The surface this binder covers is a stretch of helices on a pectinesterase inhibitor domain-containing protein from Pentapetalae. Aspartates and glutamates are plentiful there, alongside tryptophans and small residues such as serine, threonine and alanine. All structures and binding effects described here are computed, not measured, and may be mistaken.

Target sequence: MKTLLLPLFLLHLISSIITTSSSVSDIVRSSCVHASYPTICIRTLSSYSGSAINTPQDLAQAAVKITLSRAHKASGFLSQVKVGSKREKGALSDCIEQMGDSMEELSKSLSELKHLRRGNAFKWQMSNLETWVSAALTNEDTCLDGFKEIDGKIRSDVKRKITNVARVTSNALYLINRLDDSRNKIPHP

Starting minibinder, 64 residues: LERLVRRVEREAPGGPEAVRELAARLRRKADAVKAAGPSEASGDATRRYDRIGRFLLISIDQRR

Predicted complex (target, then binder):
């Protein structure tokens, strides 16, 4: 008698755990499949510890928060970099300015995502989001270009940090485009 | 750079708030480069802001 009850109880627990984990993993996986960096998209959103992710708006908001956090960390890294030459100092100073502009644009994007409206206001908000996040990516790419002719460990360290930010920024832009598409389509019953 | 910025300024009023805001920022940066005068730093800055100006023209051309 007790051996039959134990298998049923364990099966129910395993089913509940698998179902919950699969649901979160499925929405992230399905939403990331066509992102510029699908593996990074899945990994960063799956380990995201913020608000629950249930909608395209939640995905876009989470992706922008991840990107802003990484941009902030990259900016902190840049402030600690030691440079010897005038050329290195110039490239670093320019990159600090570019990353500051990127963070400002990402911060405005996050504010827009928190206050999405309907109708024509939503269309303008999507245009703002696409513009600001694309501008952020442009700032990050401009920083990378400024290190093109710099040699040594400083170049590789800066490129690694900023490329990381650019990849999550590109994924965030993709998820914003998905959000735009999801609301511009005919609503499902 | 100045010619590009003037073109962005002509086209930006029809665009979203983000485009208008970024165009105003680009104007301020371009004016600062001009005020600093010719130098290697001014040349580098001109190249950076030219890239941002071209991005803004693409954004405007995508009209919504």
């Amino acid at each position: 008698m007790k051996t039959l009850l134990l298998p049923l109880f364990l099966l129910h627990l395993i089913s509940s755990i698998i179902t919950t984990s699969s649901s979160v993993s499925d929405i992230v996986r399905s939403s990331c499949v066509h992102a510029s960096y699908p593996t990074i998209c899945i990994r960063t959103l799956s380990s995201y510890s913020g608000s629950a992710i249930n909608t395209p708006q939640d995905l876009a908001q989470a992706a922008v928060k991840i990107t802003l956090s990484r941009a902030h960390k990259a900016s902190g890294f840049l402030s600690q970099v030691k440079v010897g030459s005038k050329r290195e100092k110039g490239a670093l100073s320019d990159c600090i300015e570019q990353m500051g502009d990127s963070m400002e644009e990402l911060s405005k994007s996050l504010s827009e995502l928190k206050h999405l409206r309907r109708g024509n206001a939503f269309k303008w908000q999507m245009s703002n989001l696409e513009t600001w996040v694309s501008a952020a990516l442009t700032n990050e790419d401009t920083c990378l270009d400024g290190f093109k002719e710099i040699d040594g460990k400083i170049r590789s360290d800066v490129k690694r940090k900023i490329t990381n930010v650019a990849r999550v920024t590109s994924n965030a832009l993709y998820l914003i485009n998905r959000l735009d598409d999801s609301r511009n389509k005919i609503p499902h019953p | 750079l100045e010619r590009l910025v003037r073109r962005v300024e002509r086209e930006a009023p029809g665009g979203p708030e983000a485009v208008r805001e970024l165009a105003a920022r680009l104007r301020r940066k371009a004016d600062a480069v001009k005020a600093a005068g010719p130098s290697e730093a001014s040349g580098d800055a001109t190249r950076r802001y030219d890239r941002i100006g071209r991005f803004l023209l693409i954004s405007i051309d995508q009209r919504r």

The binder meets this surface with its second and third helices and the loop leading into helix 2. Each variant is made from the best design so far and compared with it.

Arg25Tyr replaces a helix 2 arginine that forms salt bridges with target Asp101, Glu104 and Glu105. Benchmarked against the starting design, the variant ranks far lower for predicted binding. No reliable bound arrangement emerges, so there are no new contacts to inspect. A rigid, uncharged ring probably fits poorly among these carboxylates.

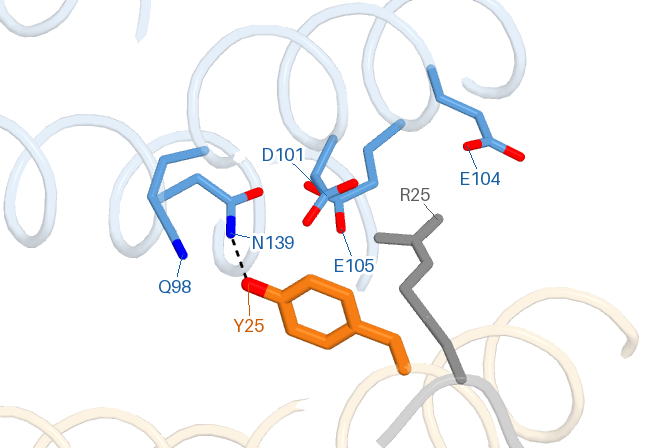
Arg25Tyr near target Asp101, Glu104 and Glu105, with the old side chain gray, the new one orange and target residues blue. Here and below, any dashes link polar atoms that lie close in one sampled model; some don't hold up in repeat predictions, and the text doesn't count them.

Ile52Phe enlarges a helix 3 residue that only grazes target Gln98, Thr138 and Asn139. The predicted outcome is an improvement, and the mutation is carried forward. Phe52 rests against target Ala135, suggesting that the ring reaches a nonpolar spot that isoleucine cannot. Elsewhere, binder Arg63 gains contact with target Ser127, while binder Arg48 loses its bridge to target Glu97.

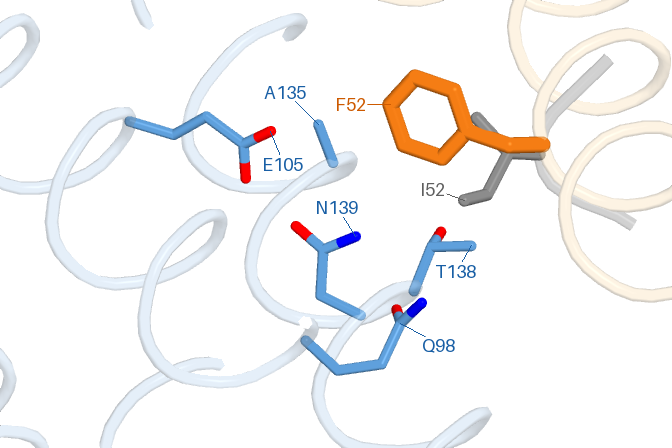
Ile52Phe with target Gln98, Ala135, Thr138 and Asn139.

Arg25Trp/Arg63His changes the arginine facing the acidic cluster and a helix 3 arginine that touches target Ser127 and pairs with Glu130. Carrying both, the binder is predicted to bind far worse than the best design so far. Trp25 lies against target Asp101 and His63 hydrogen-bonds to target Ser127, but neither keeps a salt bridge. Added bulk and lost charge may both contribute.

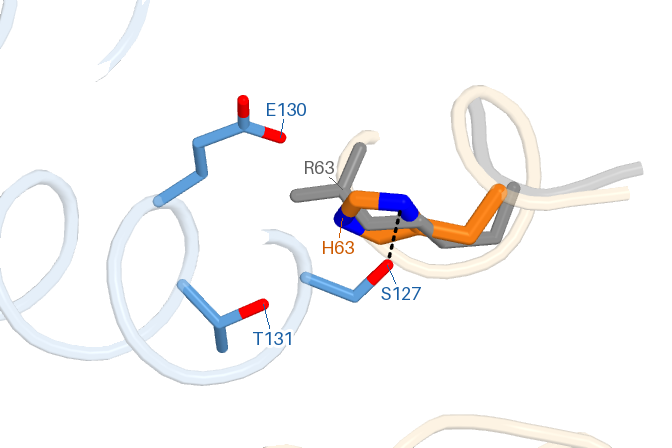
Arg63His beside target Ser127, Glu130 and Thr131.

Leu22His/Arg48Ala alters a helix 2 leucine lying against target Glu105 and Trp132, and a helix 3 arginine that touches target Thr142 and pairs with Asp94. The variant ranks far lower for computed binding. It cannot be placed on the target with confidence. Losing a nonpolar contact, a charge pair or both could be responsible.

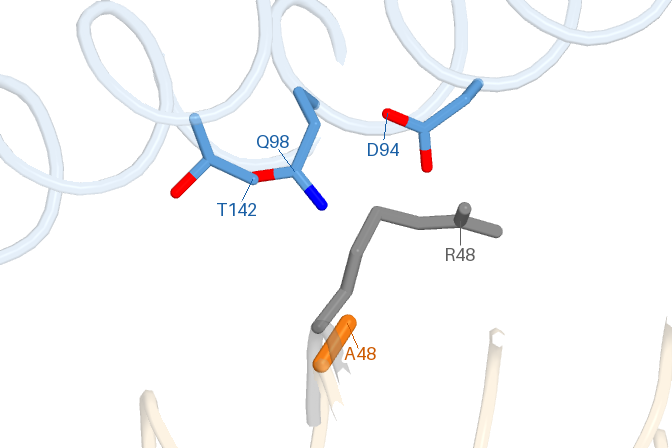
Arg48Ala, overlaid on the earlier design's pose, with target Asp94, Gln98 and Thr142.

Glu17Asp/Lys29Ala acts on helix 2, where the backbone of Glu17 hydrogen-bonds to target Asn128 and Lys29 bridges to target Glu97 and Asp101. The modelled outcome for engagement of the target is a loss. Asp17 keeps the backbone bond, whereas Ala29 makes no lasting contact. New packing by binder Pro16 and Glu21 does not compensate. The missing bridges are a possible cause, but neither mutation is tested alone.

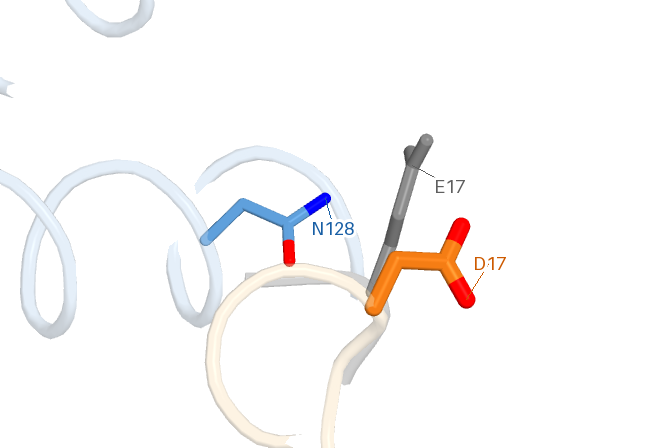
Glu17Asp next to target Asn128.

Arg25Glu/Phe52Tyr reverses the charge facing target Asp101, Glu104 and Glu105, and adds a hydroxyl to the ring on target Ala135. With this pair, the binder is expected to bind far worse. Tyr52 keeps its packing and hydrogen-bonds to target Glu105, but Glu25 puts a negative charge close to target Asp101. Repulsion is the likelier explanation, although tyrosine may carry its own cost.

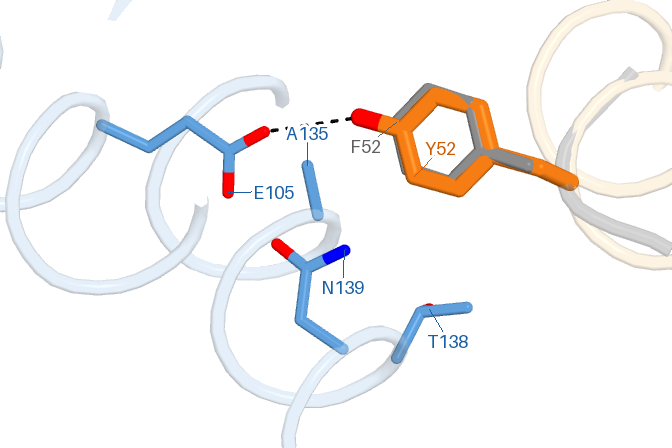
Phe52Tyr among target Glu105, Ala135, Thr138 and Asn139.

Ser59Arg lengthens a helix 3 residue that has no consistent contact with the target. Against the best design so far, the variant ranks about equally for predicted binding and is not kept. Arg59 pairs with target Glu130 and hydrogen-bonds to Thr131, and binder Arg48 regains target Glu97. However, binder Arg63 loses its own bridge to Glu130, so the change may largely trade one partner for another.

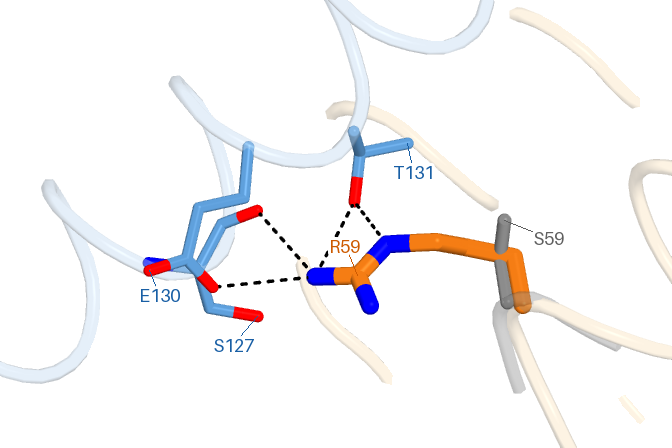
Ser59Arg with target Ser127, Glu130 and Thr131.

Leu22Val/Arg25Lys shortens the helix 2 leucine on target Glu105 and Trp132 and the neighbouring arginine at the acidic cluster. The predicted result is a loss of binding. Val22 now touches target Thr131 and Ala135, and Lys25 holds target Glu104 and Glu105 but not Asp101. The binder shifts, breaking helix 3 contacts with target Asp94 and Glu97 and bringing its own Glu40 and Asp44 near target acids. Even conservative mutations, it seems, can unsettle distant contacts.

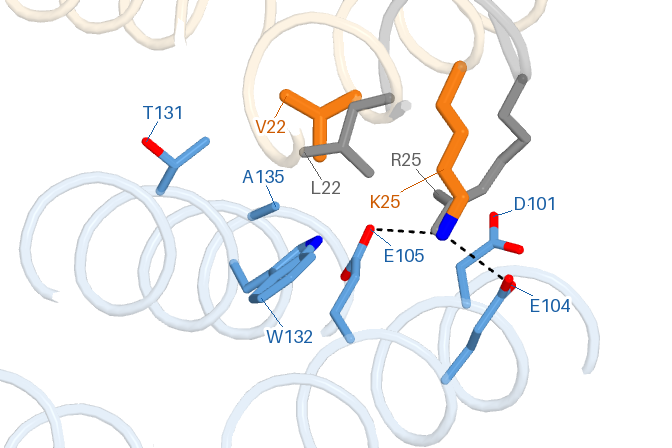
Leu22Val/Arg25Lys with target Asp101, Glu104, Glu105, Thr131, Trp132 and Ala135.

Glu21Arg/Arg63Asn replaces the helix 2 partner of target Lys108 and the helix 3 partner of target Glu130. Carrying these mutations, the binder is predicted to bind far worse. Its position on the target is uncertain. Arg21 would presumably face a like charge at Lys108, and Asn63 cannot form a salt bridge, but their effects cannot be separated.

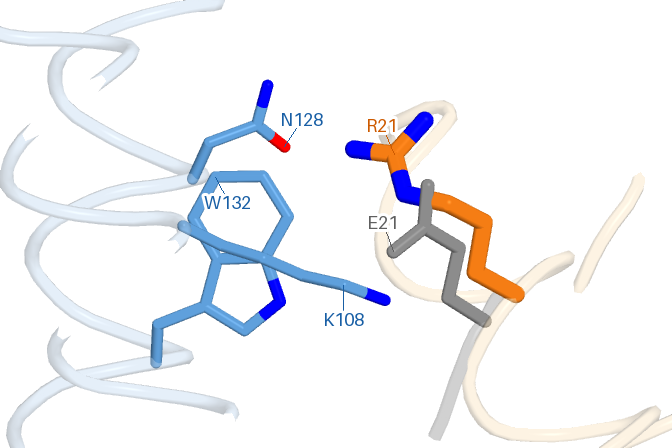
Glu21Arg, superimposed on the earlier design's pose, with target Lys108, Asn128 and Trp132.

Gly15Gln/Lys29Asn changes a loop glycine that brushes target Trp124 and the lysine paired with target Glu97 and Asp101. In computed binding, the variant ranks about level with the best design so far, which stays in place. Gln15 remains peripheral, Asn29 has no stable partner, and binder Arg63 lets go of target Ser127 and Glu130. The Lys29 bridges therefore look dispensable, at least in this combination.

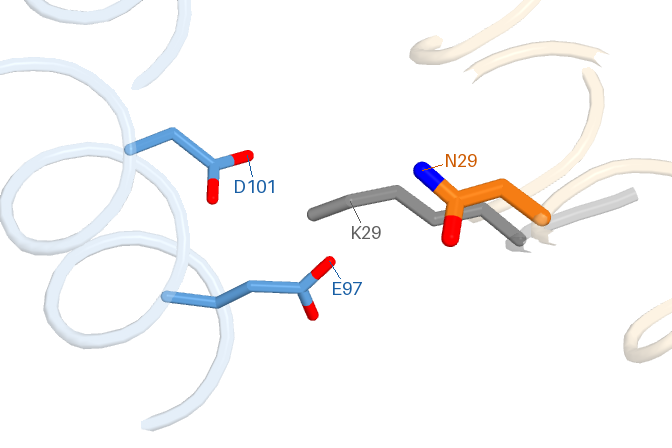
Lys29Asn opposite target Glu97 and Asp101.

Asp44Arg reverses the charge of a helix 3 residue with no persistent target contact. The modelled outcome is a large loss of engagement. No dependable pose is found, and the contacts of the original aspartate offer no explanation.

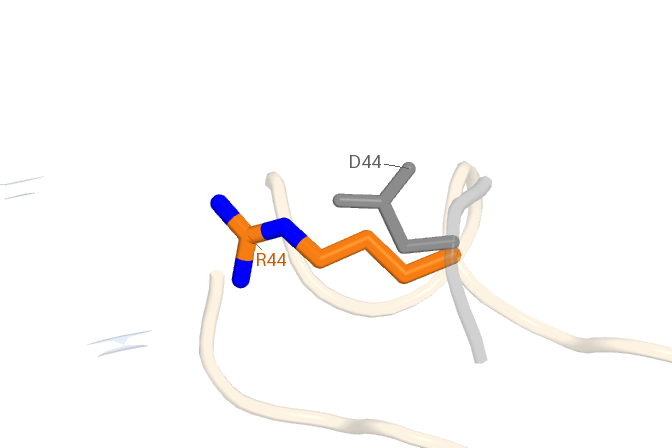
Asp44Arg, overlaid on the earlier design's pose, with no target residue near enough to draw.

Arg25Lys/Phe55Tyr changes the arginine at the acidic cluster and a helix 3 ring covering target Ser134, Ala135 and Thr138. This binder is expected to bind far worse than the best design so far. Lys25 retains the salt bridges, while Tyr55 hydrogen-bonds to the target backbone at Thr131 and Ala135 but leaves Thr138. These modest differences do not account for so large a drop.

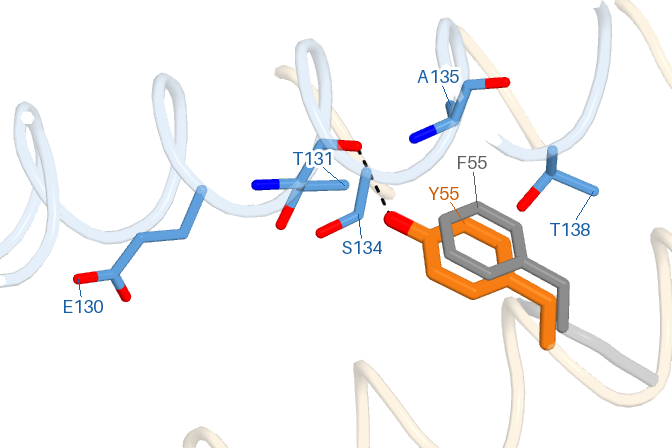
Phe55Tyr over target Thr131, Ser134, Ala135 and Thr138.

Gly15Met/Ser59Arg replaces the loop glycine skimming target Trp124 and the helix 3 serine that lacks a steady partner. The variant ranks higher for predicted binding, and both mutations are carried forward. Arg59 bridges to target Glu130 and hydrogen-bonds to Thr131 and the Ser127 backbone. Binder Arg63 swaps its bridge for a hydrogen bond to target Ser127, and binder Arg48 recovers target Glu97. Since Ser59Arg alone is neutral, Met15 appears to contribute, though its faint contact with Trp124 does not show how.

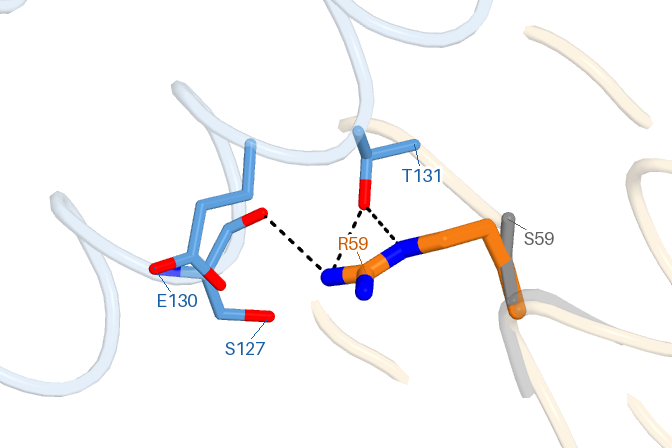
Ser59Arg alongside target Ser127, Glu130 and Thr131.

Ala18Glu/Arg48Asn alters a helix 2 alanine nestled against target Asn128, Thr131 and Trp132, and the arginine bridging target Asp94 and Glu97. The computed outcome is a large loss. The binder adopts a different pose, with Glu18 at target Ser36 and Asn48 around target Trp124, Ser127 and Asn128. Crowding at position 18 and the missing Arg48 bridges could each disfavor the original arrangement.

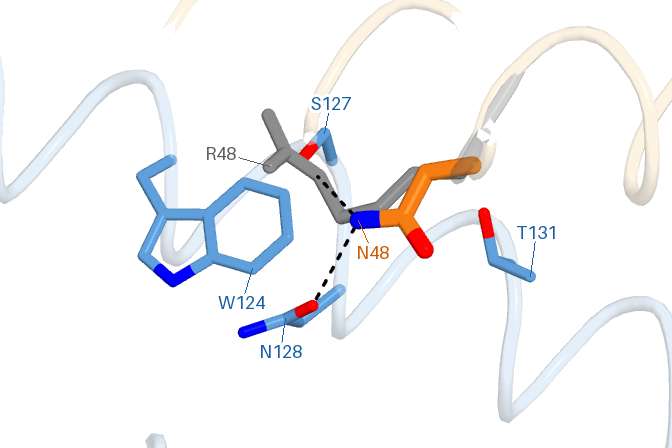
Arg48Asn, with the old binder laid onto the new pose, near target Trp124, Ser127, Asn128 and Thr131.

Asp44Arg/Arg63Leu changes two helix 3 residues: the aspartate, now just within reach of target Asp94, and the arginine hydrogen-bonded to target Ser127. Carrying both, the binder is predicted to bind better and becomes the best design so far. Arg44 lies against target Gly90 and pairs with Asp94, binder Arg48 gains target Gln98, and Leu63 makes little contact. The new charge pair plausibly helps, yet Asp44Arg alone fares badly in the earlier design, so any benefit seems to depend on Leu63, Met15 or Arg59.

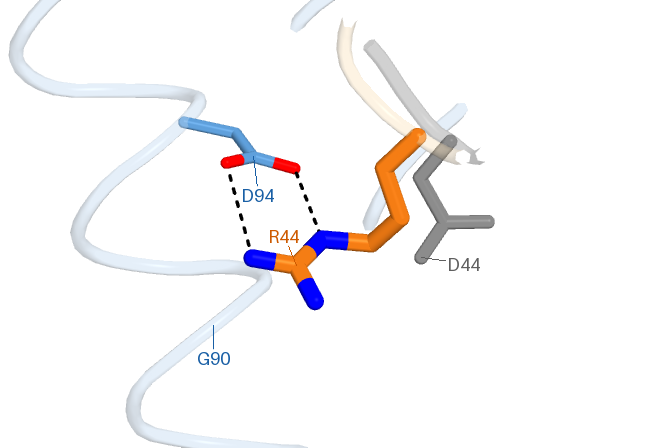
Asp44Arg beside target Gly90 and Asp94.

Pro16Leu/Phe52Arg replaces the loop proline resting on target Trp124 and Ser127 and the ring on target Ala135. Set against the best design so far, the variant ranks far lower for modelled binding. It yields no trustworthy complex. Removing proline may loosen the loop, and arginine may bury a charge against a nonpolar spot.

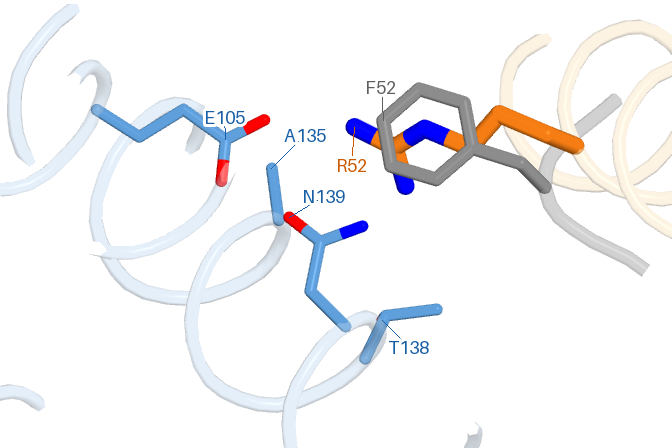
Phe52Arg, placed on the earlier design's pose, with target Glu105, Ala135, Thr138 and Asn139.

Arg25Ala/Phe55Tyr truncates the arginine at the acidic cluster and adds a hydroxyl to the ring over target Ser134, Ala135 and Thr138. The predicted outcome is essentially no change, and neither mutation is kept. Ala25 loses touch with the target. Tyr55 preserves the ring's packing and hydrogen-bonds to target Ser134 and the backbone of Thr131 and Ala135. These bonds may offset the lost bridges, or the remodelled helix 3 may make Arg25 less important.

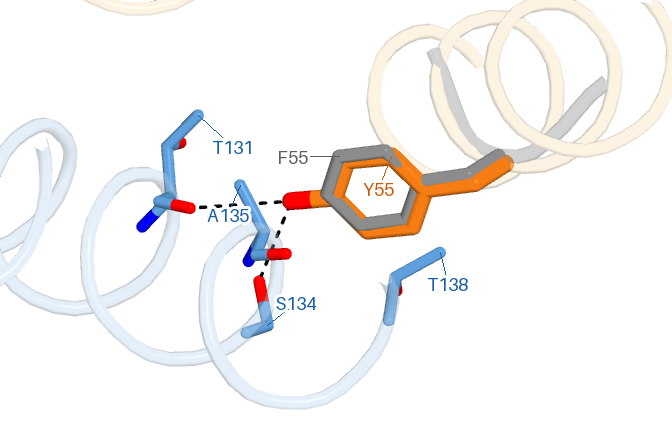
Phe55Tyr with target Thr131, Ser134, Ala135 and Thr138.

Ala18Phe enlarges the alanine that sits against target Asn128, Thr131 and Trp132 and bonds to Asn128 through its backbone. With this mutation, the binder is expected to bind worse. Phe18 still touches Asn128 and Trp132, but binder residues 17 and 18 both lose their backbone hydrogen bonds, and binder Pro16 leaves target Ser127. The ring probably props the start of helix 2 away from the surface.

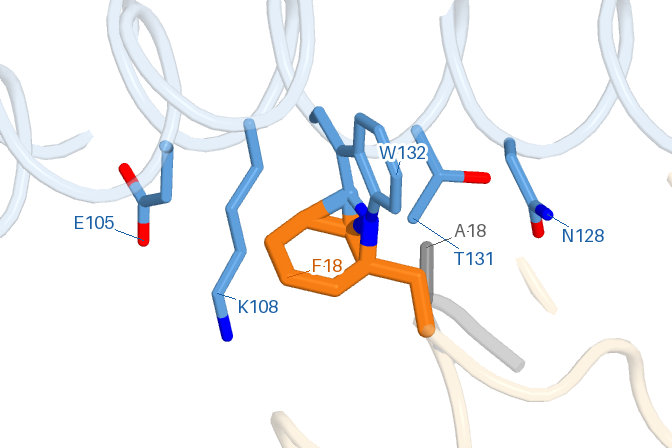
Ala18Phe near target Asn128, Thr131 and Trp132.

The best design overall carries Gly15Met/Asp44Arg/Ile52Phe/Ser59Arg/Arg63Leu. It ranks far above the start for predicted binding, and its interface is modelled with confidence.

Final sequence: LERLVRRVEREAPGMPEAVRELAARLRRKADAVKAAGPSEASGRATRRYDRFGRFLLIRIDQLR

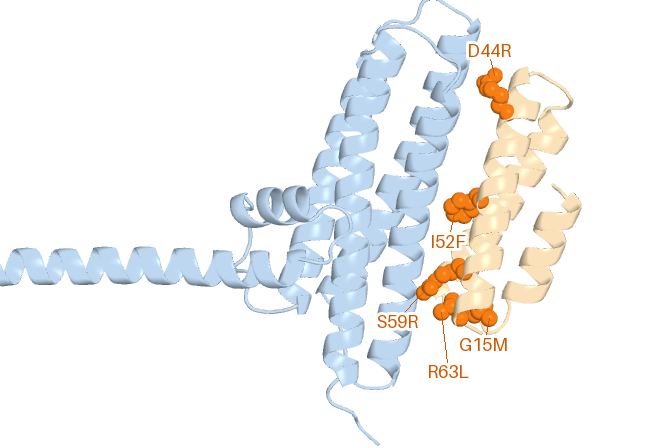
The whole final complex, with the target pale blue, the binder pale orange and side chains that differ from the start as orange spheres.

Against this target, the predictions favor close packing flanked by positive charge. Binder Pro16 rests on target Trp124, a small Ala18 permits backbone bonding to target Asn128, and Leu22 covers target Trp132. Aromatic rings at binder positions 52 and 55 suit the patch around target Ala135, with Phe52 the only gain traced to a single mutation.

Around that core, the favored design places Arg44 and Arg48 at target Asp94, Arg59 at target Glu130, and Arg25 at target Asp101, Glu104 and Glu105, while binder Glu21 answers target Lys108. Binder Tyr49 and Arg51 also contact target acids but are never varied. The bridges from Arg25 and Lys29 can each be spared in some combinations, and the value of Arg44 and Arg59 depends on the accompanying mutations.

The predictions argue against bulk at binder position 18 and an aromatic ring at 25. Less certainly, because the evidence comes from paired mutations, they also disfavor reversing the charge at 21 or 25, putting a charge at 52, and giving up Pro16, Leu22 or Arg48.